Mutating a nanobody against a plasmid stabilization protein

The target was a plasmid stabilization protein from Alphaproteobacteria: MPSVRYTRRARNDVDEIIEYIAHDNPSAAETFFHRLVGKFYDLAQSPLMGREHTEFGAEVRLLPFGNYIIFYRPETSGVIIVRVLHGARHLPAAFNSEG

The starting nanobody, numbered sequentially along its chain rather than by an antibody scheme, was: QVQLVESGGGLVQAGGSLRLSCAASGFISIFDSIRWYRQAPGKEREWVAAILPLLGKSYYADSVKGRFTISRDNAKNTVYLQMNSLKPEDTAVYYCNVVRPGSATSVREYWGQGTQVTVSA

The predicted pose of the binder on its target:
């Protein structure tokens, strides 16, 4: 049974995205969240789906999701979501920031 | 599987308050969306309030903002809708709804059977 875990930063990232969308359209924010978490479940089933980018850390992989990038690491029985960042940002700087 | 049963509906005078409960059987995770909908006679079902997943922030339709509060009690596996300053236009059958992510392209939805709220002038 594949699992999805989250770092504190990843939880904050997702919450910020959801709040941003929900300010204008709560229904769209909910839809986006359901699709995003569904993608995390897909990743847990196929942890090597994303491309490896070790410049962000050992075993870190990236997967695009709409205008965002999911940063994650495979685990023995699933994945851990490390960050979820907007693709237009300067990713090395954003990845290392607190928020 | 999640089964949902609403309660707490009834007849109340305008300006009054009611608290609806939605008892869930089965586990509701932090990844689930929790929502209240309502449907007045002859109208489409409309969204009222939601607890979005993860950090659990609450959102409301403009027509009820400031008057209604959605909340959850994890120990009792129950969701609430506190309805204050009720108006005749709040008269409807109120439905509890849980949406669970399944995949990037699918969700699972669970609905209760509804509870009637009637607000008299």
């Amino acid at each position: 049974m594949p699992s999805v875990r989250y770092t504190r930063r990843a939880r904050n990232d997702v919450d910020e995205i959801i709040e941003y969308i929900a300010h204008d359209n709560p229904s769209a924010a909910e839809t986006f969240f359901h699709r995003l978490v569904g993608k995390f479940y897909d990743l847990a089933q196929s942890p090597l789906m994303g491309r490896e980018h070790t410049e962000f850390g050992a075993e870190v992989r990236l997967l695009p999701f709409g205008n965002y990038i999911i940063f994650y690491r495979p685990e023995t029985s699933g994945v851990i979501i490390v960050r979820v960042l907007h693709g237009a940002r300067h990713l090395p700087a954003a990845f290392n920031s607190e928020g | 599987q999640v089964q949902l049963v609403e309660s707490g509906g009834g007849l109340v005078q305008a300006g009054g308050s009611l608290r609806l409960s939605c008892a869930a059987s089965g586990f509701i995770s932090i990844f689930d969306s929790i929502r209240w909908y309502r449907q007045a006679p002859g109208k489409e079902r409309e969204w009222v309030a939601a607890i979005l997943p993860l950090l659990g922030k609450s959102y409301y339709a403009d027509s009820v903002k400031g008057r209604f509060t959605i909340s959850r009690d994890n120990a009792k596996n129950t969701v609430y809708l506190q309805m204050n300053s009720l108006k005749p236009e709040d008269t409807a059958v109120y439905y509890c709804n849980v949406v669970r992510p399944g995949s990037a392209t699918s969700v699972r939805e669970y609905w209760g059977q509804g509870t009637q709220v009637t607000v008299s002038a």

All structures and effects described here were computed, and none was confirmed by experiment.

The first variant combined L55→P in the nanobody's CDR2 with P101→Y and S103→K in CDR3, and it was predicted to diminish binding sharply. L55 had rested against target D15 and P101 against target V37 and Y41, while S103 only grazed the target. Exchanging prolines in and out can reshape a loop, but the variant had no reliable pose in which to check this. The starting nanobody remained the best design so far.

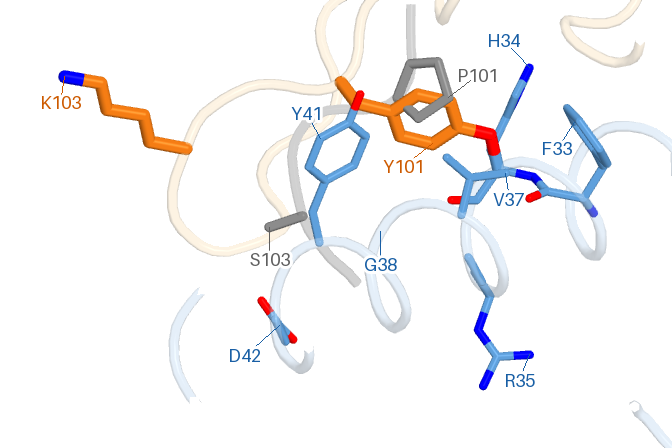
P101→Y and S103→K near target H34, V37, Y41 and D42, with old side chains in gray, new ones in orange and target residues in blue. Only one of the repeated predictions is pictured each time, with dashes for its possible hydrogen bonds; a bond that most other predictions lack is treated as absent in the text.

With L52→A and L55→Y in CDR2 and S103→R in CDR3, the modelled interface deteriorated badly. The two leucines had lain against the helical target residues E30 and D15. Shrinking one and enlarging the other may have spoiled the fit, though the new side chains could not be placed with confidence. The mutations were dropped.

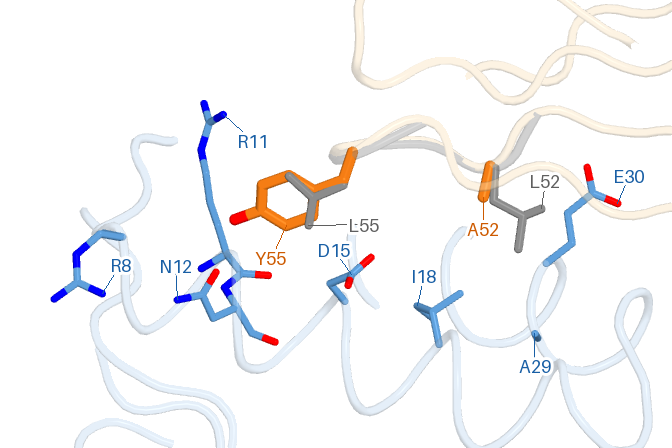
L55→Y and L52→A, superimposed on the earlier design's pose, with target R11, D15, I18 and E30.

Next came F31→L in CDR1, together with K57→E and S103→D. Predicted binding fell steeply. F31 had touched Y6 on a target strand, and K57, in CDR2, had formed a salt bridge with target E19. Reversing that charge would set two carboxylates against each other, a plausible reason why no convincing complex emerged. The starting design stayed.

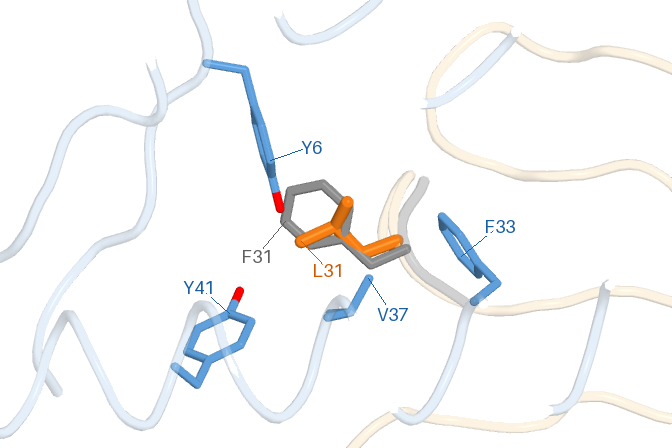
F31→L beside target Y6, F33, V37 and Y41.

L52→R, L55→F and S103→G were also predicted to diminish binding greatly, and were discarded. Arginine might in principle have paired with target E30, which L52 had touched, but no dependable pose supported that. Both leucines had been traded for larger residues, so crowding against the target helices was one possibility.

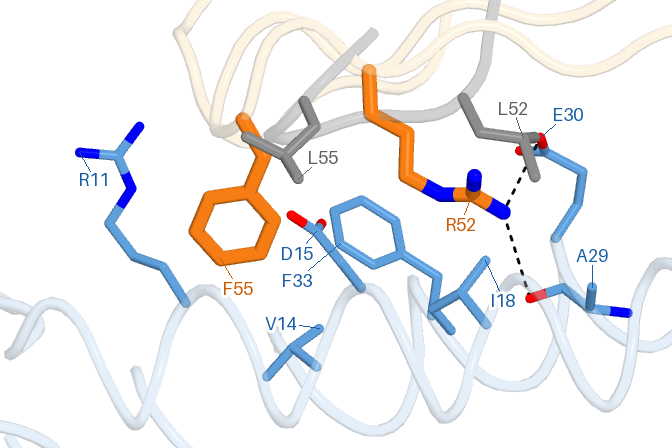
L55→F and L52→R among target V14, D15, I18, E30 and F33.

The fifth variant carried S33→A in CDR1 with K57→I and Y59→E in CDR2, and its modelled interface was far poorer. Nanobody S33 had hydrogen-bonded to target E30 and H34, and Y59 had covered target A22 and P26. The mutations removed that serine's hydroxyl, the lysine's charge and the tyrosine's ring all at once. Any of these could explain the uncertain pose, and none was kept.

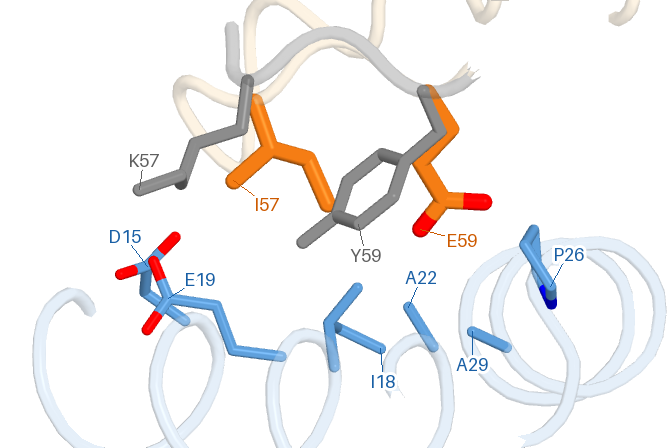
Y59→E and K57→I, overlaid on the earlier design's pose, with target E19, A22 and P26.

For K57→H, Y59→F and S103→T, the prediction was again a large loss of binding. Phenylalanine preserved the ring that had met target A22 and P26, but histidine is shorter than lysine and mostly neutral, a poor substitute in a salt bridge with target E19. That explanation remained an inference, since the complex was not reliably modelled. The best design so far was unchanged.

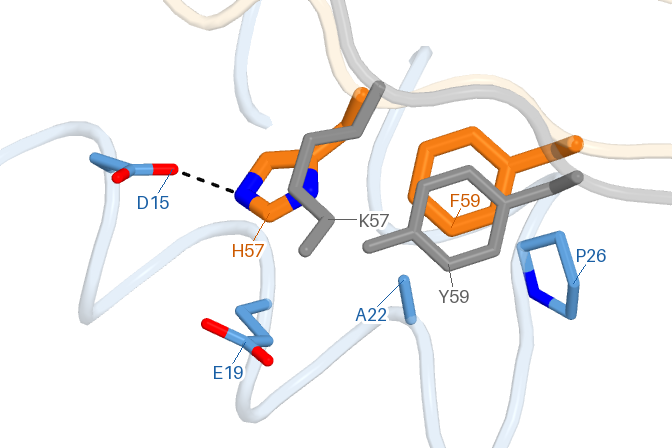
Y59→F and K57→H near target D15, E19, A22 and P26.

When F31→Y, Y59→Q and P101→H were combined, the modelled interface deteriorated severely. Glutamine lacked the flat surface that Y59 had offered target A22 and P26, and histidine replaced a compact, rigid proline beside target V37 and Y41. With no trustworthy pose, their effects could not be separated from that of the added hydroxyl near target Y6. All three were left behind.

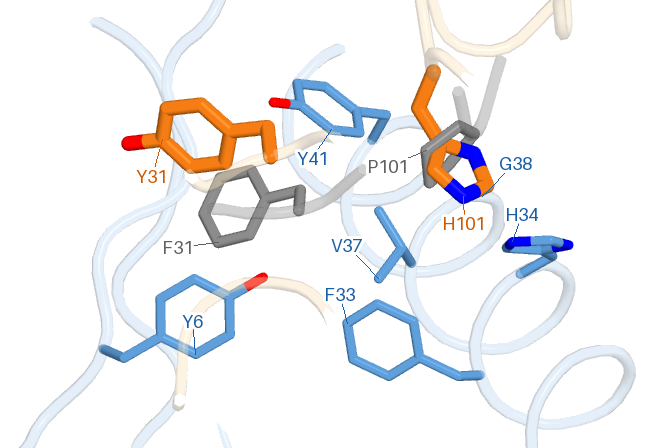
P101→H and F31→Y with target Y6, F33, V37 and Y41.

F31→Y appeared again, with S33→R and the CDR3 mutation A104→S. This variant was predicted to diminish binding clearly, though less drastically than the earlier ones. A104 had touched target K39 and made a backbone hydrogen bond with target D42, which serine could in principle retain. Arginine may have been too long for the serine's place by target E30 and H34, but the pose was uncertain. The variant was set aside.

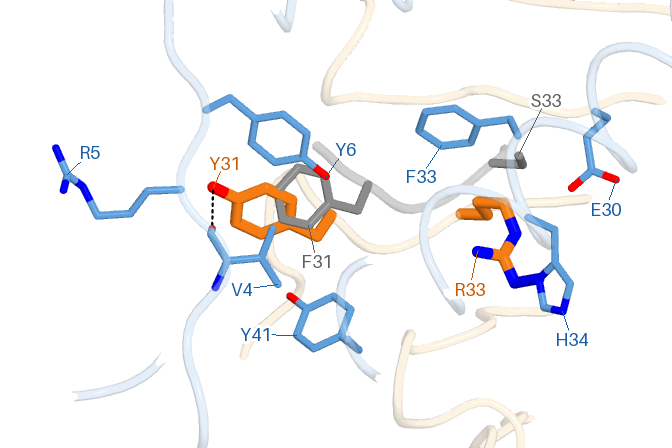
S33→R and F31→Y near target Y6, E30, H34 and Y41.

The ninth variant brought together R35→H in CDR1, L52→K and L55→N, and predicted binding dropped a long way. Nanobody R35 had formed a salt bridge with target E30, which histidine would struggle to maintain. Both leucines also became polar, presumably weakening their packing against the target. No credible complex resulted, and the starting design held its place.

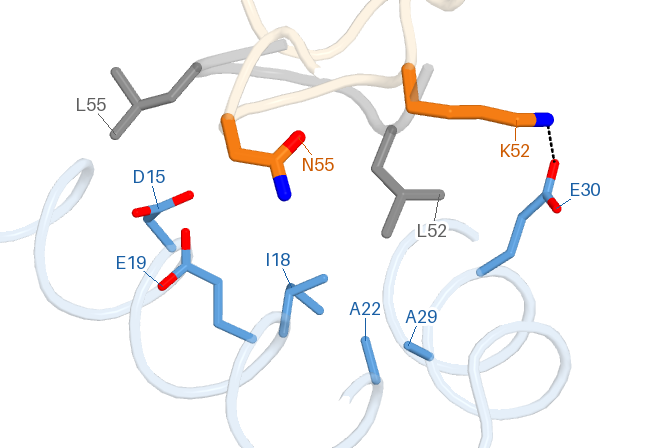
L52→K and L55→N with target D15, I18, A22 and E30.

S33→D, L52→I and S103→N made the modelled interface much worse. Both S33 and L52 had contacted target E30, and aspartate would put a negative charge next to that glutamate. Repulsion was a reasonable suspect, although there was no firm pose to show it and isoleucine also altered the local shape. These mutations were not retained.

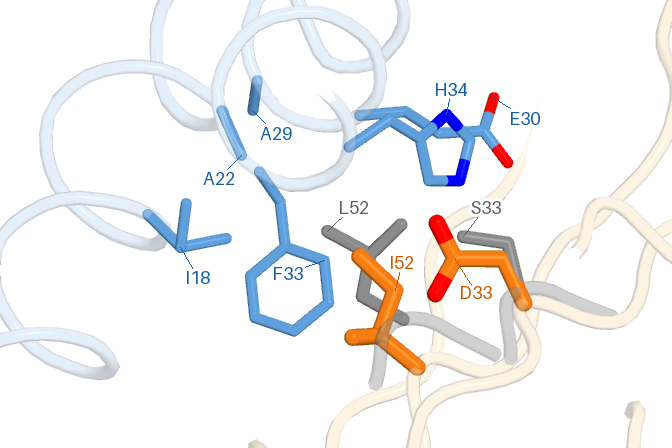
L52→I and S33→D, placed on the earlier design's pose, with target A29, E30, F33 and H34.

Pairing S33→D with the CDR3 mutations P101→Y and G102→S was predicted to diminish binding heavily. Besides the possible repulsion from target E30, this put a bulky ring where proline had fitted against target V37 and Y41. G102 had only brushed target Y41. The binding arrangement was left unresolved, and nothing was carried forward.

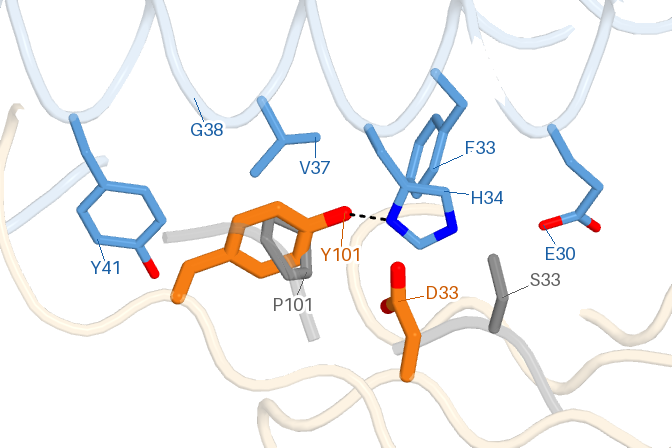
P101→Y and S33→D near target E30, H34, V37 and Y41.

In the twelfth variant, L52→Y, K57→R and A104→D, the modelled interface deteriorated greatly. Arginine kept the positive charge that had faced target E19. By contrast, tyrosine added bulk beside target E30, and aspartate brought a negative charge close to target D42. Those two looked the likelier causes, without a reliable pose to confirm it. The starting design remained in use.

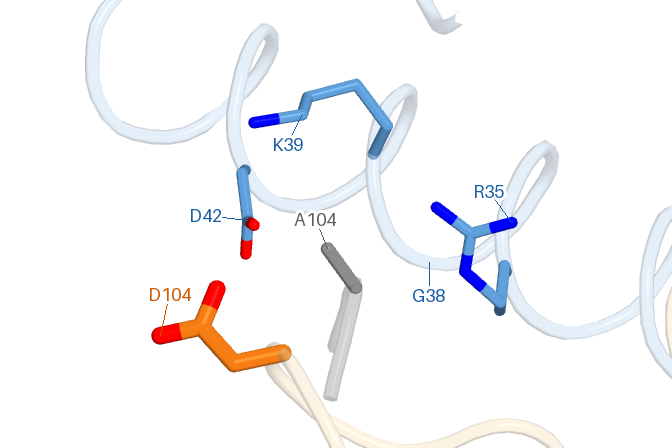
A104→D, superimposed on the earlier design's pose, with target R35, G38, K39 and D42.

R35→H, P53→M and S103→K together gave a steep decline in predicted binding and were dropped. P53, in CDR2, had leaned on target F33, and methionine would be more flexible there. The variant also gave up the arginine that paired with target E30. Both variants with R35→H lacked a convincing pose, which suggested, without proving, that this salt bridge mattered.

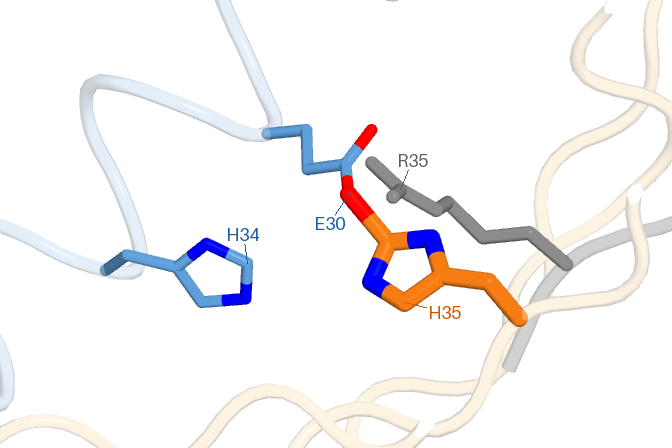
R35→H beside target E30 and H34.

Then came I30→V and S33→A in CDR1, with L54→I in CDR2. The modelled interface suffered badly. I30 had made no lasting target contact, whereas L54 had nestled against target R11 and V14. Although the mutations were chemically mild, alanine could not reproduce the serine's hydrogen bonds, and isoleucine branches closer to the backbone than leucine. The pose was uncertain, and the variant was not kept.

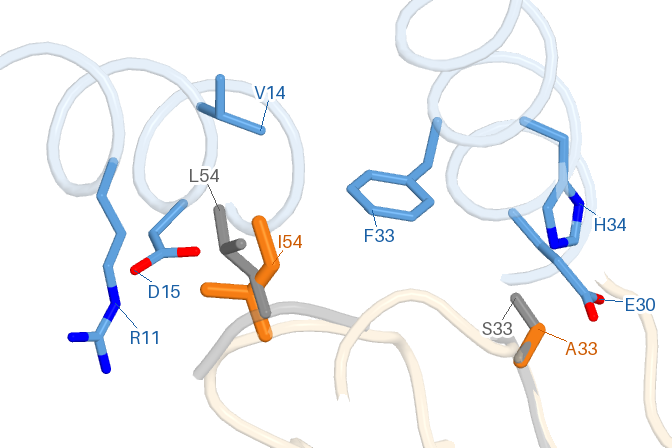
L54→I and S33→A with target R11, V14, E30 and H34.

F31→Y, S33→E and the CDR3 mutation V99→M were predicted to diminish binding by a wide margin. V99 had sat against target H34, so two longer side chains now competed for room near that histidine, one with the same charge as target E30. This may explain the absence of a dependable pose. The starting nanobody was still the best design so far.

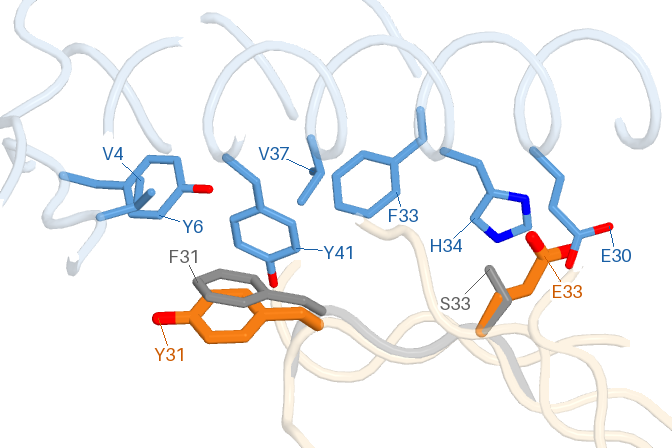
F31→Y and S33→E, overlaid on the earlier design's pose, with target Y6, E30, H34 and Y41.

With G102→L, S106→G and V107→I, all in CDR3, predicted binding was essentially unchanged. Leucine 102 only skimmed target Y41, as glycine had, and position 106 stayed free of steady contact. Isoleucine 107 lost the valine's contact with target H34, while nanobody S33 shifted its packing from target E30 to H34. These positions appeared tolerant, perhaps because they lay at the margin of the interface. The starting design was retained.

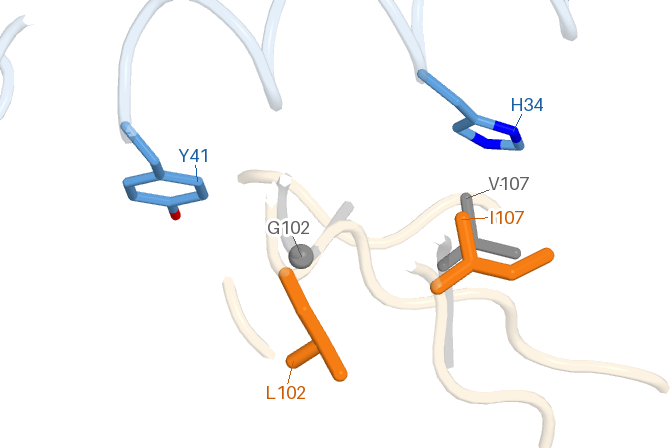
G102→L and V107→I near target H34 and Y41.

The next variant combined F31→E, G102→L and A104→S, and the modelled interface clearly improved. Where F31 had simply packed against target Y6, glutamate hydrogen-bonded to both Y6 and Y41 and lay against those tyrosines and target V37. A carboxylate suits tyrosine hydroxyls, and the carbon chain behind it can still pack. Serine 104 kept the alanine's contacts with target K39 and D42, adding another hydrogen bond to D42 and one between its backbone and that of target G38. L102 still hardly reached target Y41.

Elsewhere, nanobody S33 gained packing against target H34, while K57 lost its packing against target E19 and P101 lost its contact with target Y41. The new hydrogen bonds probably outweighed those losses, but no mutation was isolated, and A104→S had also appeared in a poorer variant. All three were carried forward in the new best design so far.

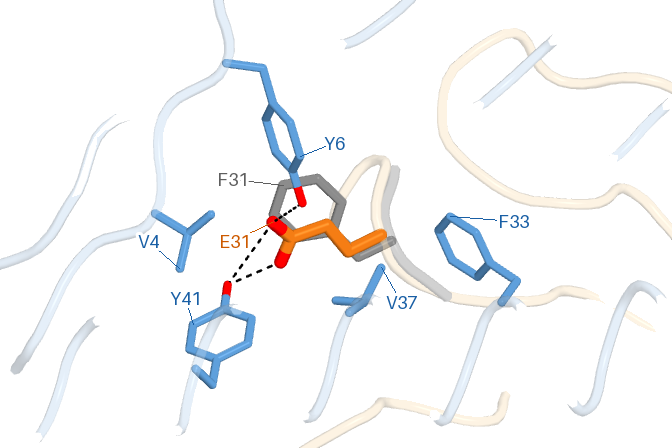
F31→E among target V4, Y6, F33, V37 and Y41.

On that background, P53→L, K57→R and S58→T, all in CDR2, were predicted to boost binding greatly. K57 had formed a salt bridge with target E19 alone. Arginine bridged both D15 and E19 and also packed against E19, its broad charged group suiting two acids one helical turn apart. Leucine 53 gave up the proline's contact with target F33, and position 58 made no steady contact before or after.

The neighbouring leucines rearranged as well. L52 picked up target F33, L55 took over target V14 from L54, and L54 gained a backbone hydrogen bond with target R11. Removing the proline may have let the loop settle differently. Since K57→R had earlier been part of a much poorer variant, the gain could be credited only to the combination. All three mutations were kept.

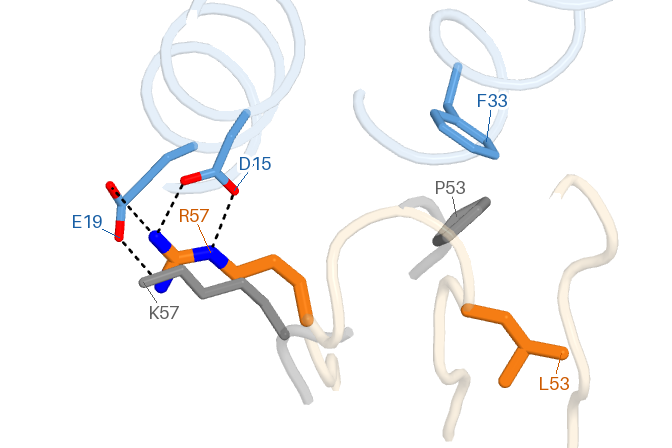
K57→R and P53→L with target D15, E19 and F33.

That variant was the best design overall, with a confidently modelled interface and far stronger predicted binding than the start. It carried F31→E, P53→L, K57→R, S58→T, G102→L and A104→S: QVQLVESGGGLVQAGGSLRLSCAASGFISIEDSIRWYRQAPGKEREWVAAILLLLGRTYYADSVKGRFTISRDNAKNTVYLQMNSLKPEDTAVYYCNVVRPLSSTSVREYWGQGTQVTVSA

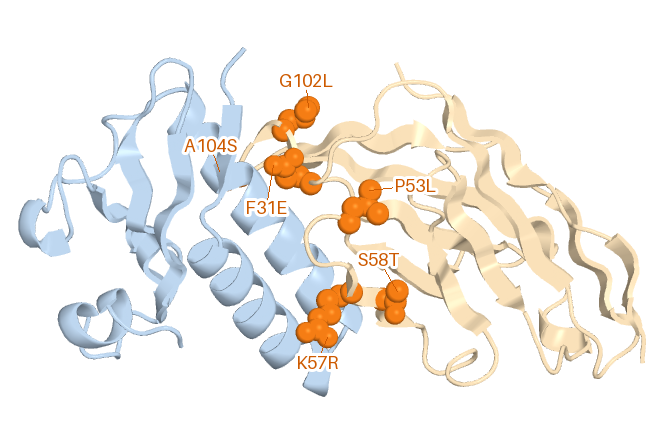
The whole final complex, with the target in pale blue, the nanobody in pale orange and the side chains that differ from the start as orange spheres.

For this target, the predictions favored positive side chains opposite its acidic helical residues: nanobody R35 against E30, and R57 against D15 and E19. Between these lay a largely nonpolar patch, where nanobody L52, L54 and L55 together covered target Y6, V14, I18 and F33, and Y59 covered target A22 and P26. Compact V99 and P101 fitted against target H34, with P101 also reaching V37. The favored hydrogen-bonding partners were glutamate at nanobody position 31 for target Y6 and Y41, serine at 33 for target E30 and H34, and serine at 104 for target G38 and D42.

The predictions disfavored variants that put acids at nanobody positions 33, 57 or 104, removed the positive charge at 35 or 57, or replaced S33, L52, L54, L55, Y59, V99 or P101. Every variant that changed S103 also fared poorly, which its faint contacts did not explain. Because mutations always came in threes, these cautions applied more firmly to the combinations than to any single residue.